The target is a PCI domain-containing protein from Pentapetalae.

Target sequence: MDMHIELYYCRFEAFKILAKNYLNLDSHLLLGEIETLLEETNMTPADVAENLMVKDGVDGSLKGLIRALEQMKLNQHSDEQEKEINK

Starting nanobody, numbered sequentially rather than by an antibody scheme: EVQLVESGGGLVQAGGSLGLSCSASGLDLDYYSMGWYRQAPGKQREFVARIYTLGTAIYADTVKGRFTISRDNAKNTVYLQMNSLKPEDTAVYYCSSYGYGTPSYWGQGTLVTVSS

All structures and binding outcomes here were predicted by computation, and none was measured.

## Mutant 1: T53I and Y100H

The binder's Thr53, in CDR2, lay against target Glu33 and made a backbone hydrogen bond to it. Tyr100, in CDR3, touched target Phe12, Gly32 and Glu35. For predicted binding, the pair was beneficial, and this mutant replaced the starting design as the template for further edits.

Ile53 still touched target Glu33, reached Ile66 and made a backbone hydrogen bond to Glu70. His100 hydrogen-bonded to target Glu35 and made a backbone bond to Thr36. Either the added nonpolar packing or the new polar contacts could have helped.

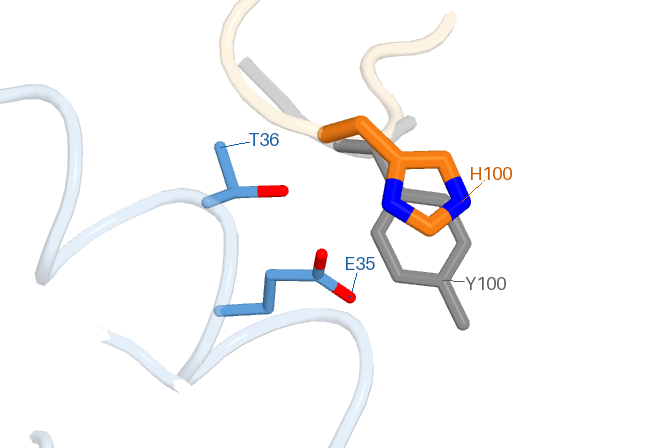
Y100H beside target Glu35 and Thr36 (blue), with the old side chain (gray) overlaid on the pose of the new one (orange). These views use one predicted model apiece and draw its polar contacts as dashes; the text goes by what most predictions agree on, which may be fewer bonds.

## Mutant 2: Y31T and I53T

The binder's Tyr31, in CDR1, rested on target Leu29 and Leu30, while Ile53 touched target Glu33, Ile66 and Glu70. Versus the template, this mutant was probably a far weaker binder.

It could not be placed reliably on the target. Since the starting design had tolerated Thr53, the likelier cause was losing the aromatic ring that covered the leucines.

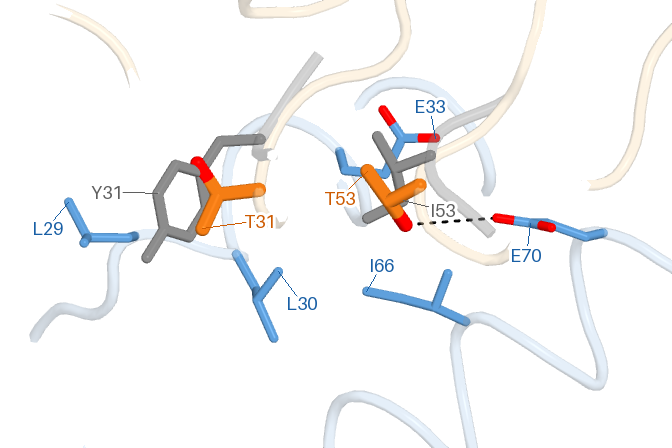
Y31T and I53T with target Leu29, Leu30, Glu33, Ile66 and Glu70.

## Mutant 3: Y52F and I58L

In CDR2, Tyr52 touched target Leu37, Glu70 and Lys73 and hydrogen-bonded to Glu40, while Ile58 met target His77. With both edits applied, binding was expected to stay about the same, and the template was kept.

Phe52 preserved the packing but lacked the hydroxyl for the hydrogen bond. Leu58 touched target Lys73, Leu74 and His77. A loss and a gain may have cancelled.

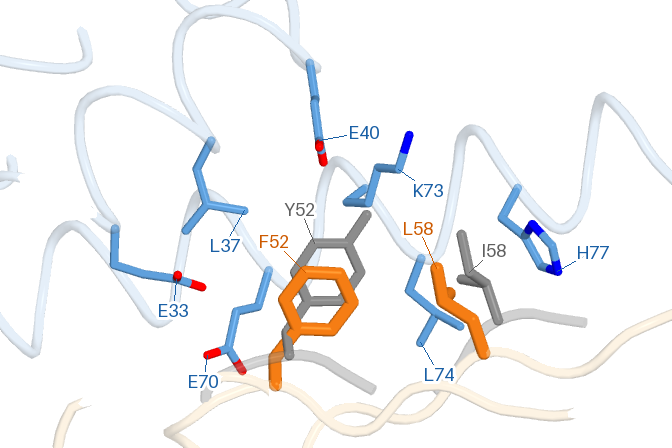
Y52F and I58L among target Leu37, Glu40, Glu70, Lys73, Leu74 and His77.

## Mutant 4: D30E and L54H

Asp30, in CDR1, only grazed target Leu30. Leu54, in CDR2, nestled against target Ile66, Arg67 and Glu70, with a backbone hydrogen bond to the last. The edits loosened the binder's modelled grip.

Yet Glu30 formed a salt bridge with target Lys63, and His54 kept the old contacts while adding hydrogen bonds to target Arg67 and the Lys63 backbone. The contacts did not explain the decline, though burying a polar ring in place of leucine may have been costly.

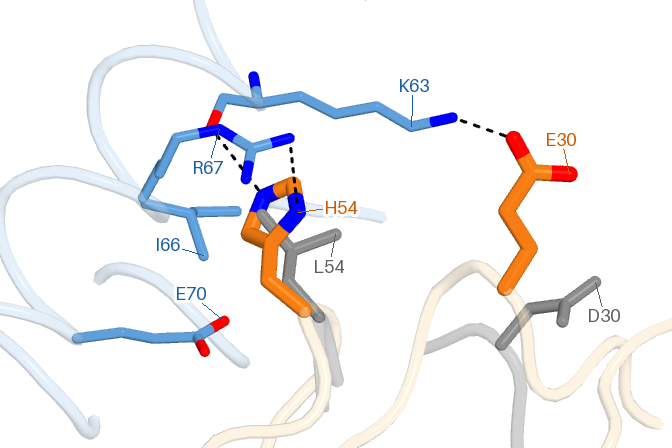
D30E and L54H near target Lys63, Ile66, Arg67 and Glu70.

## Mutant 5: I53N, T56H and I58H

Along CDR2, Ile53 touched target Glu33, Ile66 and Glu70, and Ile58 touched target His77. Thr56 made backbone and side-chain hydrogen bonds to target Glu70 and leaned on Leu74. This mutant was flagged as probably far looser than the template.

No dependable pose emerged. Replacing both isoleucines with polar residues while enlarging Thr56 plausibly spoiled the loop's fit, but no edit could be singled out.

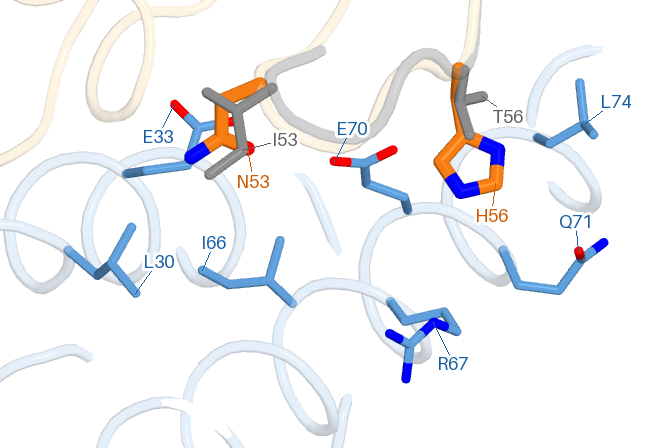
I53N and T56H, laid onto the template's pose, near target Glu33, Ile66, Glu70 and Leu74.

## Mutant 6: Y32F and I53V

Tyr32, in CDR1, brushed target Glu33, while Ile53 spanned target Glu33, Ile66 and Glu70. With these edits, the modelled complex seemed about as tightly bound, so the template stayed.

Phe32 made no lasting contact. The shorter Val53 lost target Ile66 but made backbone hydrogen bonds to Glu33 and Glu70, and the binder's His100 lost its bond to target Glu35. The added backbone bond may have offset these losses.

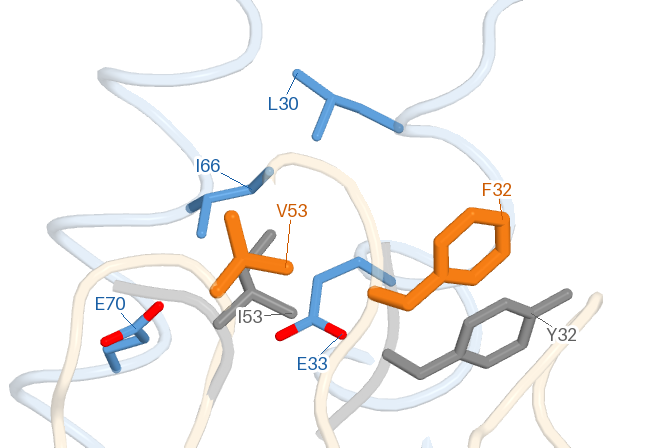
Y32F and I53V with target Leu30, Glu33, Ile66 and Glu70.

## Mutant 7: G99N, G101F and P103S

In CDR3, Gly99 skimmed target Thr36, Gly101 skimmed target Thr36, Glu39 and Glu40, and Pro103 had no consistent partner. For predicted binding, the edits were inconsequential, and they were not kept.

Asn99 touched target Gly32, Phe101 reached target Phe12, Leu31, Gly32 and Glu35, and Ser103 remained unengaged. The binder's Tyr98 also met target Thr36. Why the extra packing brought no gain was unclear.

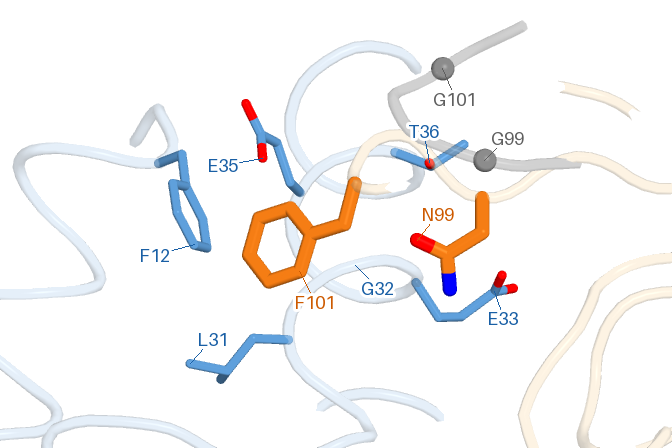
G99N and G101F near target Phe12, Leu31, Gly32 and Glu35, with the old binder laid onto the new pose.

## Mutant 8: S33R

The binder's Ser33, in CDR1, made a backbone hydrogen bond to target Glu33. Versus the template, the S33R mutant was probably the stronger binder, and it became the new template.

Arg33 formed salt bridges with target Glu33 and Glu40 and lay against Thr36. The binder's Arg50 and Tyr52 gave up their bonds to target Glu40, while its Leu54 gained target Lys63. A long, positive side chain apparently suited this acidic helix face well enough to outweigh the displaced bonds.

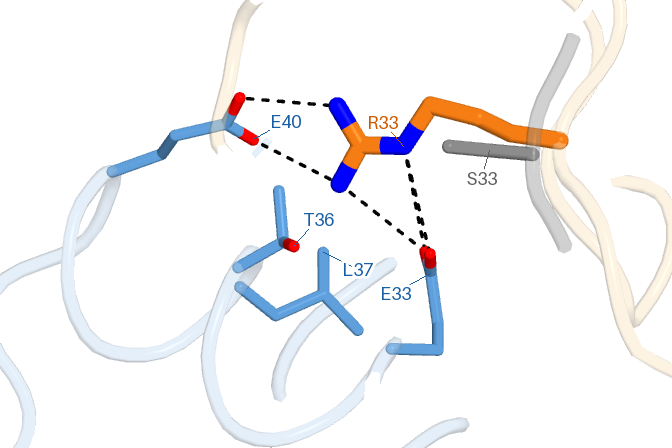
S33R facing target Glu33, Thr36, Leu37 and Glu40.

## Mutant 9: G55A and I58L

In this template's CDR2, Gly55 grazed target Glu70 and Ile58 rested on target Leu74. With both edits applied, binding was expected to weaken.

The new residues kept the same contacts, which left the decline unexplained. Glycine allows backbone angles that alanine disfavors, so loop strain was one possibility.

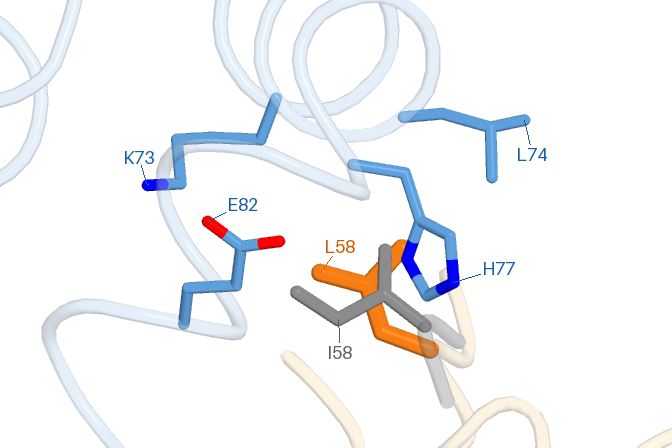
I58L beside target Lys73, Leu74, His77 and Glu82.

## Mutant 10: Y52F

The binder's Tyr52 now touched target Leu37, Glu70 and Lys73 without bonding to Glu40. Removing its hydroxyl loosened the predicted grip.

Phe52 touched the same residues, so the contacts offered no explanation. Mutant 3 had tolerated this edit alongside I58L and before S33R, suggesting that its effect depended on its neighbors.

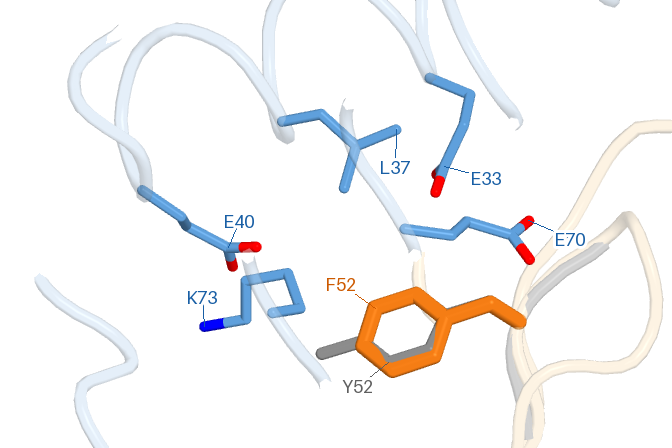
Y52F among target Glu33, Leu37, Glu40, Glu70 and Lys73.

## Mutant 11: D30A, R50Y and L54T

The binder's Asp30 brushed target Leu30, and Arg50, in CDR2, now formed a salt bridge with target Glu82. Leu54 sat among target Lys63, Ile66, Arg67 and Glu70. This combination was flagged as probably much looser than the template.

Its placement was uncertain. Losing the arginine's charge, shortening the leucine, or both could have been responsible.

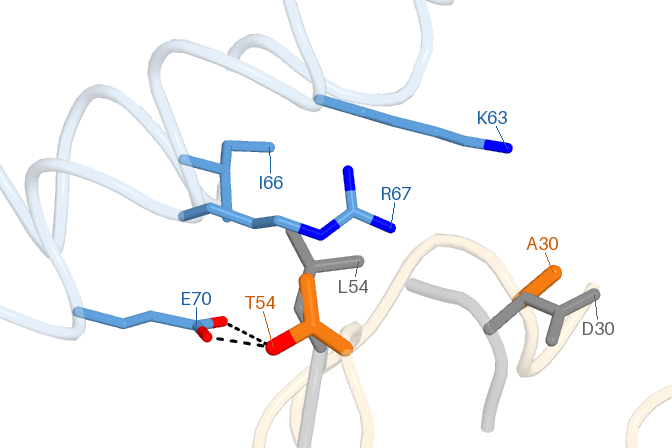
D30A and L54T with target Lys63, Ile66, Arg67 and Glu70.

## Mutant 12: L54R and G101S

The binder's Leu54 occupied that same site on the target helix, while Gly101 lightly touched target Thr36 and Glu40. With these edits, the computed complex seemed far more loosely bound.

No trustworthy pose was found. Arg54 would have brought positive charge beside target Lys63 and Arg67, making repulsion plausible, although G101S could have contributed.

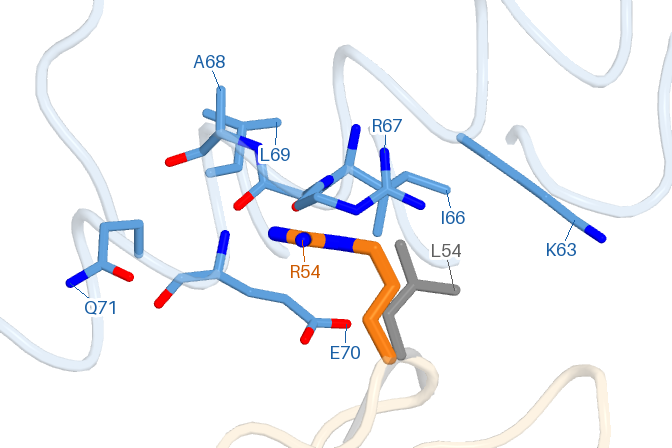
L54R, laid onto the template's pose, near target Lys63, Ile66, Arg67 and Glu70.

## Mutant 13: Y31R

The binder's Tyr31 covered target Leu29 and Leu30. For predicted binding, Y31R was very harmful.

The mutant had no reliable pose to inspect. Together with mutant 2, this single edit suggested that the leucines favored a broad aromatic surface, which neither arginine nor threonine supplied.

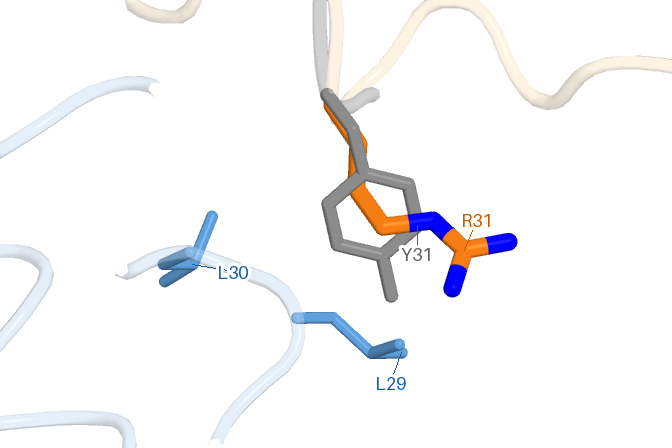
Y31R beside target Leu29 and Leu30.

## Mutant 14: L54N and H100K

The binder's Leu54 lay against target Ile66 and its neighbors, while His100 touched target Glu35 and made a backbone hydrogen bond to Thr36. Versus the template, this mutant was probably a much weaker binder.

New contacts could not be assigned. Asparagine is close to leucine in size but polar, so it may have packed poorly, though the effect of H100K could not be separated.

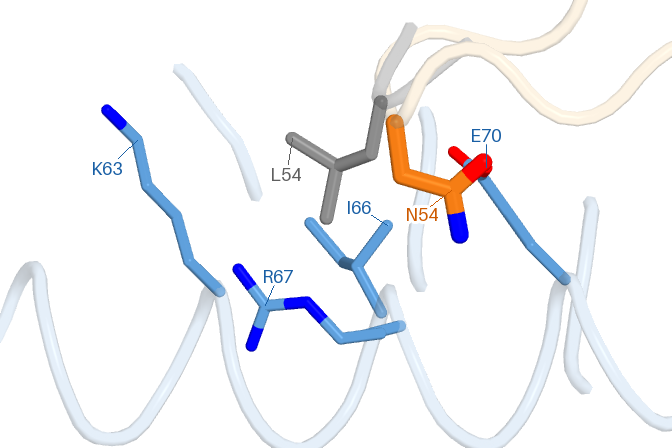
L54N, overlaid on the template's pose, with target Lys63, Ile66, Arg67 and Glu70.

## Mutant 15: L54F

This edit changed only the binder's Leu54, which contacted target Lys63, Ile66, Arg67 and Glu70. With L54F applied, binding was expected to weaken sharply.

Phe54 retained those partners and the backbone hydrogen bond, but the binder's Ile53 lost target Ile66. The larger ring may have nudged the loop outward, implying that shape mattered here as well as hydrophobicity.

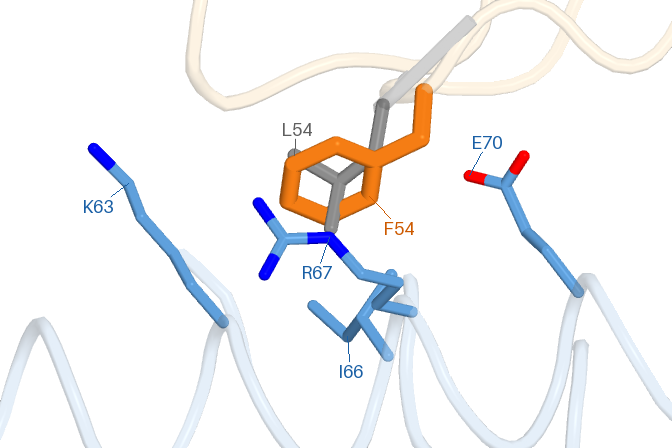
L54F against target Lys63, Ile66, Arg67 and Glu70.

## Mutant 16: R33H, G55A and H100S

The binder's Arg33 bridged target Glu33 and Glu40, its Gly55 grazed target Glu70, and its His100 met target Glu35 and Thr36. The edits greatly loosened the modelled grip.

No convincing pose remained. Histidine, shorter and mostly uncharged, probably could not replace the arginine's salt bridges, but the other edits may have shared the cost.

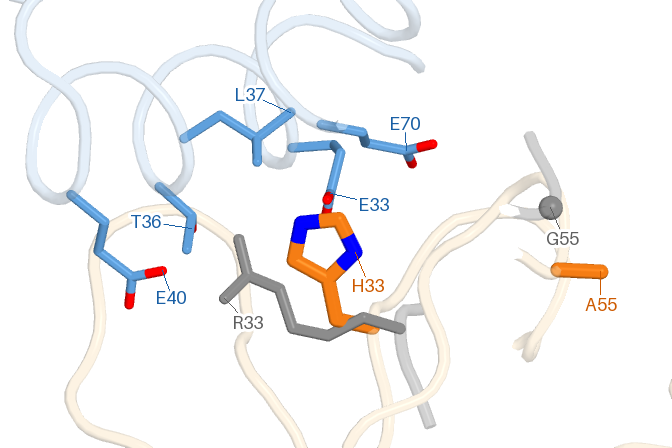
R33H and G55A with target Glu33, Thr36, Leu37, Glu40 and Glu70.

## Mutant 17: A57V, I58L and G101L

In CDR2, Ala57 brushed target Leu74 and Ile58 rested on it, while Gly101 in CDR3 skimmed target Thr36 and Glu40. This mutant was flagged as probably tighter than the template, and its edits were kept.

Val57 remained peripheral, Leu58 shifted to target His77, and Leu101 lay against target Glu35 and Thr36, with a backbone hydrogen bond to Thr36. The binder's Tyr98 gained target Ile85, and its His100 touched target Glu33 and hydrogen-bonded to that residue's backbone. Better seating of CDR3 was a plausible reason, although no edit was tested alone.

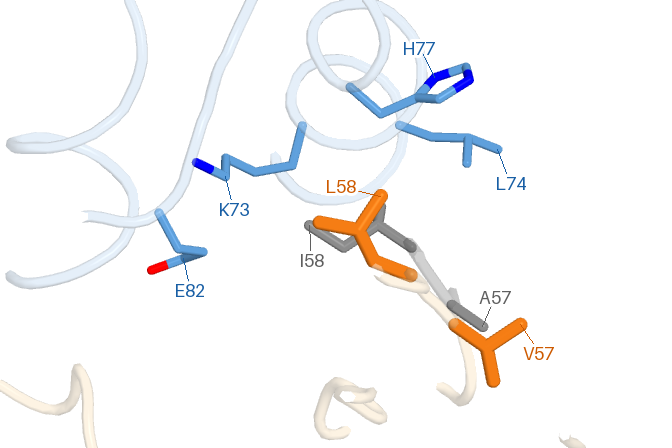
A57V and I58L near target Lys73, Leu74, His77 and Glu82.

## What the predictions favored

Mutant 17 was the best design, carrying S33R, T53I, A57V, I58L, Y100H and G101L. It was predicted to bind far better than the starting nanobody, with moderate confidence in its interface.

Final sequence: EVQLVESGGGLVQAGGSLGLSCSASGLDLDYYRMGWYRQAPGKQREFVARIYILGTVLYADTVKGRFTISRDNAKNTVYLQMNSLKPEDTAVYYCSSYGHLTPSYWGQGTLVTVSS

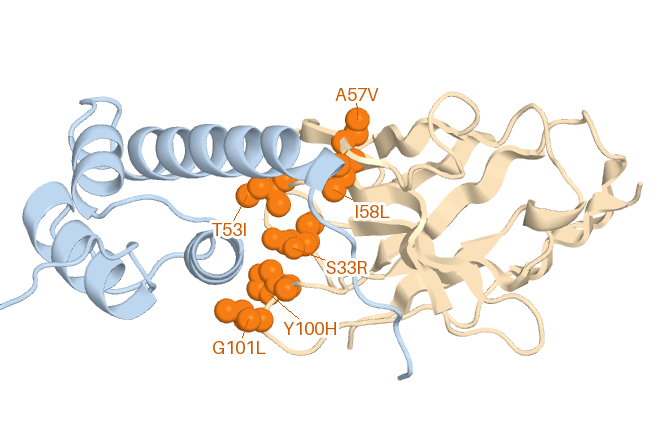
The whole final complex, with the target pale blue, the binder pale orange and side chains that differ from the start as orange spheres.

In CDR1, the predictions favored tyrosine at 31 over target Leu29 and Leu30, and arginine at 33 between target Glu33 and Glu40. In CDR2, they favored tyrosine at 52, isoleucine or valine at 53 and leucine at 54, which gathered around target Glu70 along with the binder's hydrogen-bonding Thr56. The binder's Arg50 paired with target Glu82, and framework residues Tyr37, Gln44, Arg45, Phe47 and Trp106, never edited, met the target loop from Glu82 to Lys87.

Binder positions 58 and 101 appeared more permissive. Leucine at both, with histidine at 100, suited the best model, though that evidence came only from combined edits. The predictions argued against replacing the binder's Tyr31 or Leu54 and against removing the Tyr52 hydroxyl once Arg33 was present. More tentatively, they also favored keeping Gly55 and the positive charge at position 50.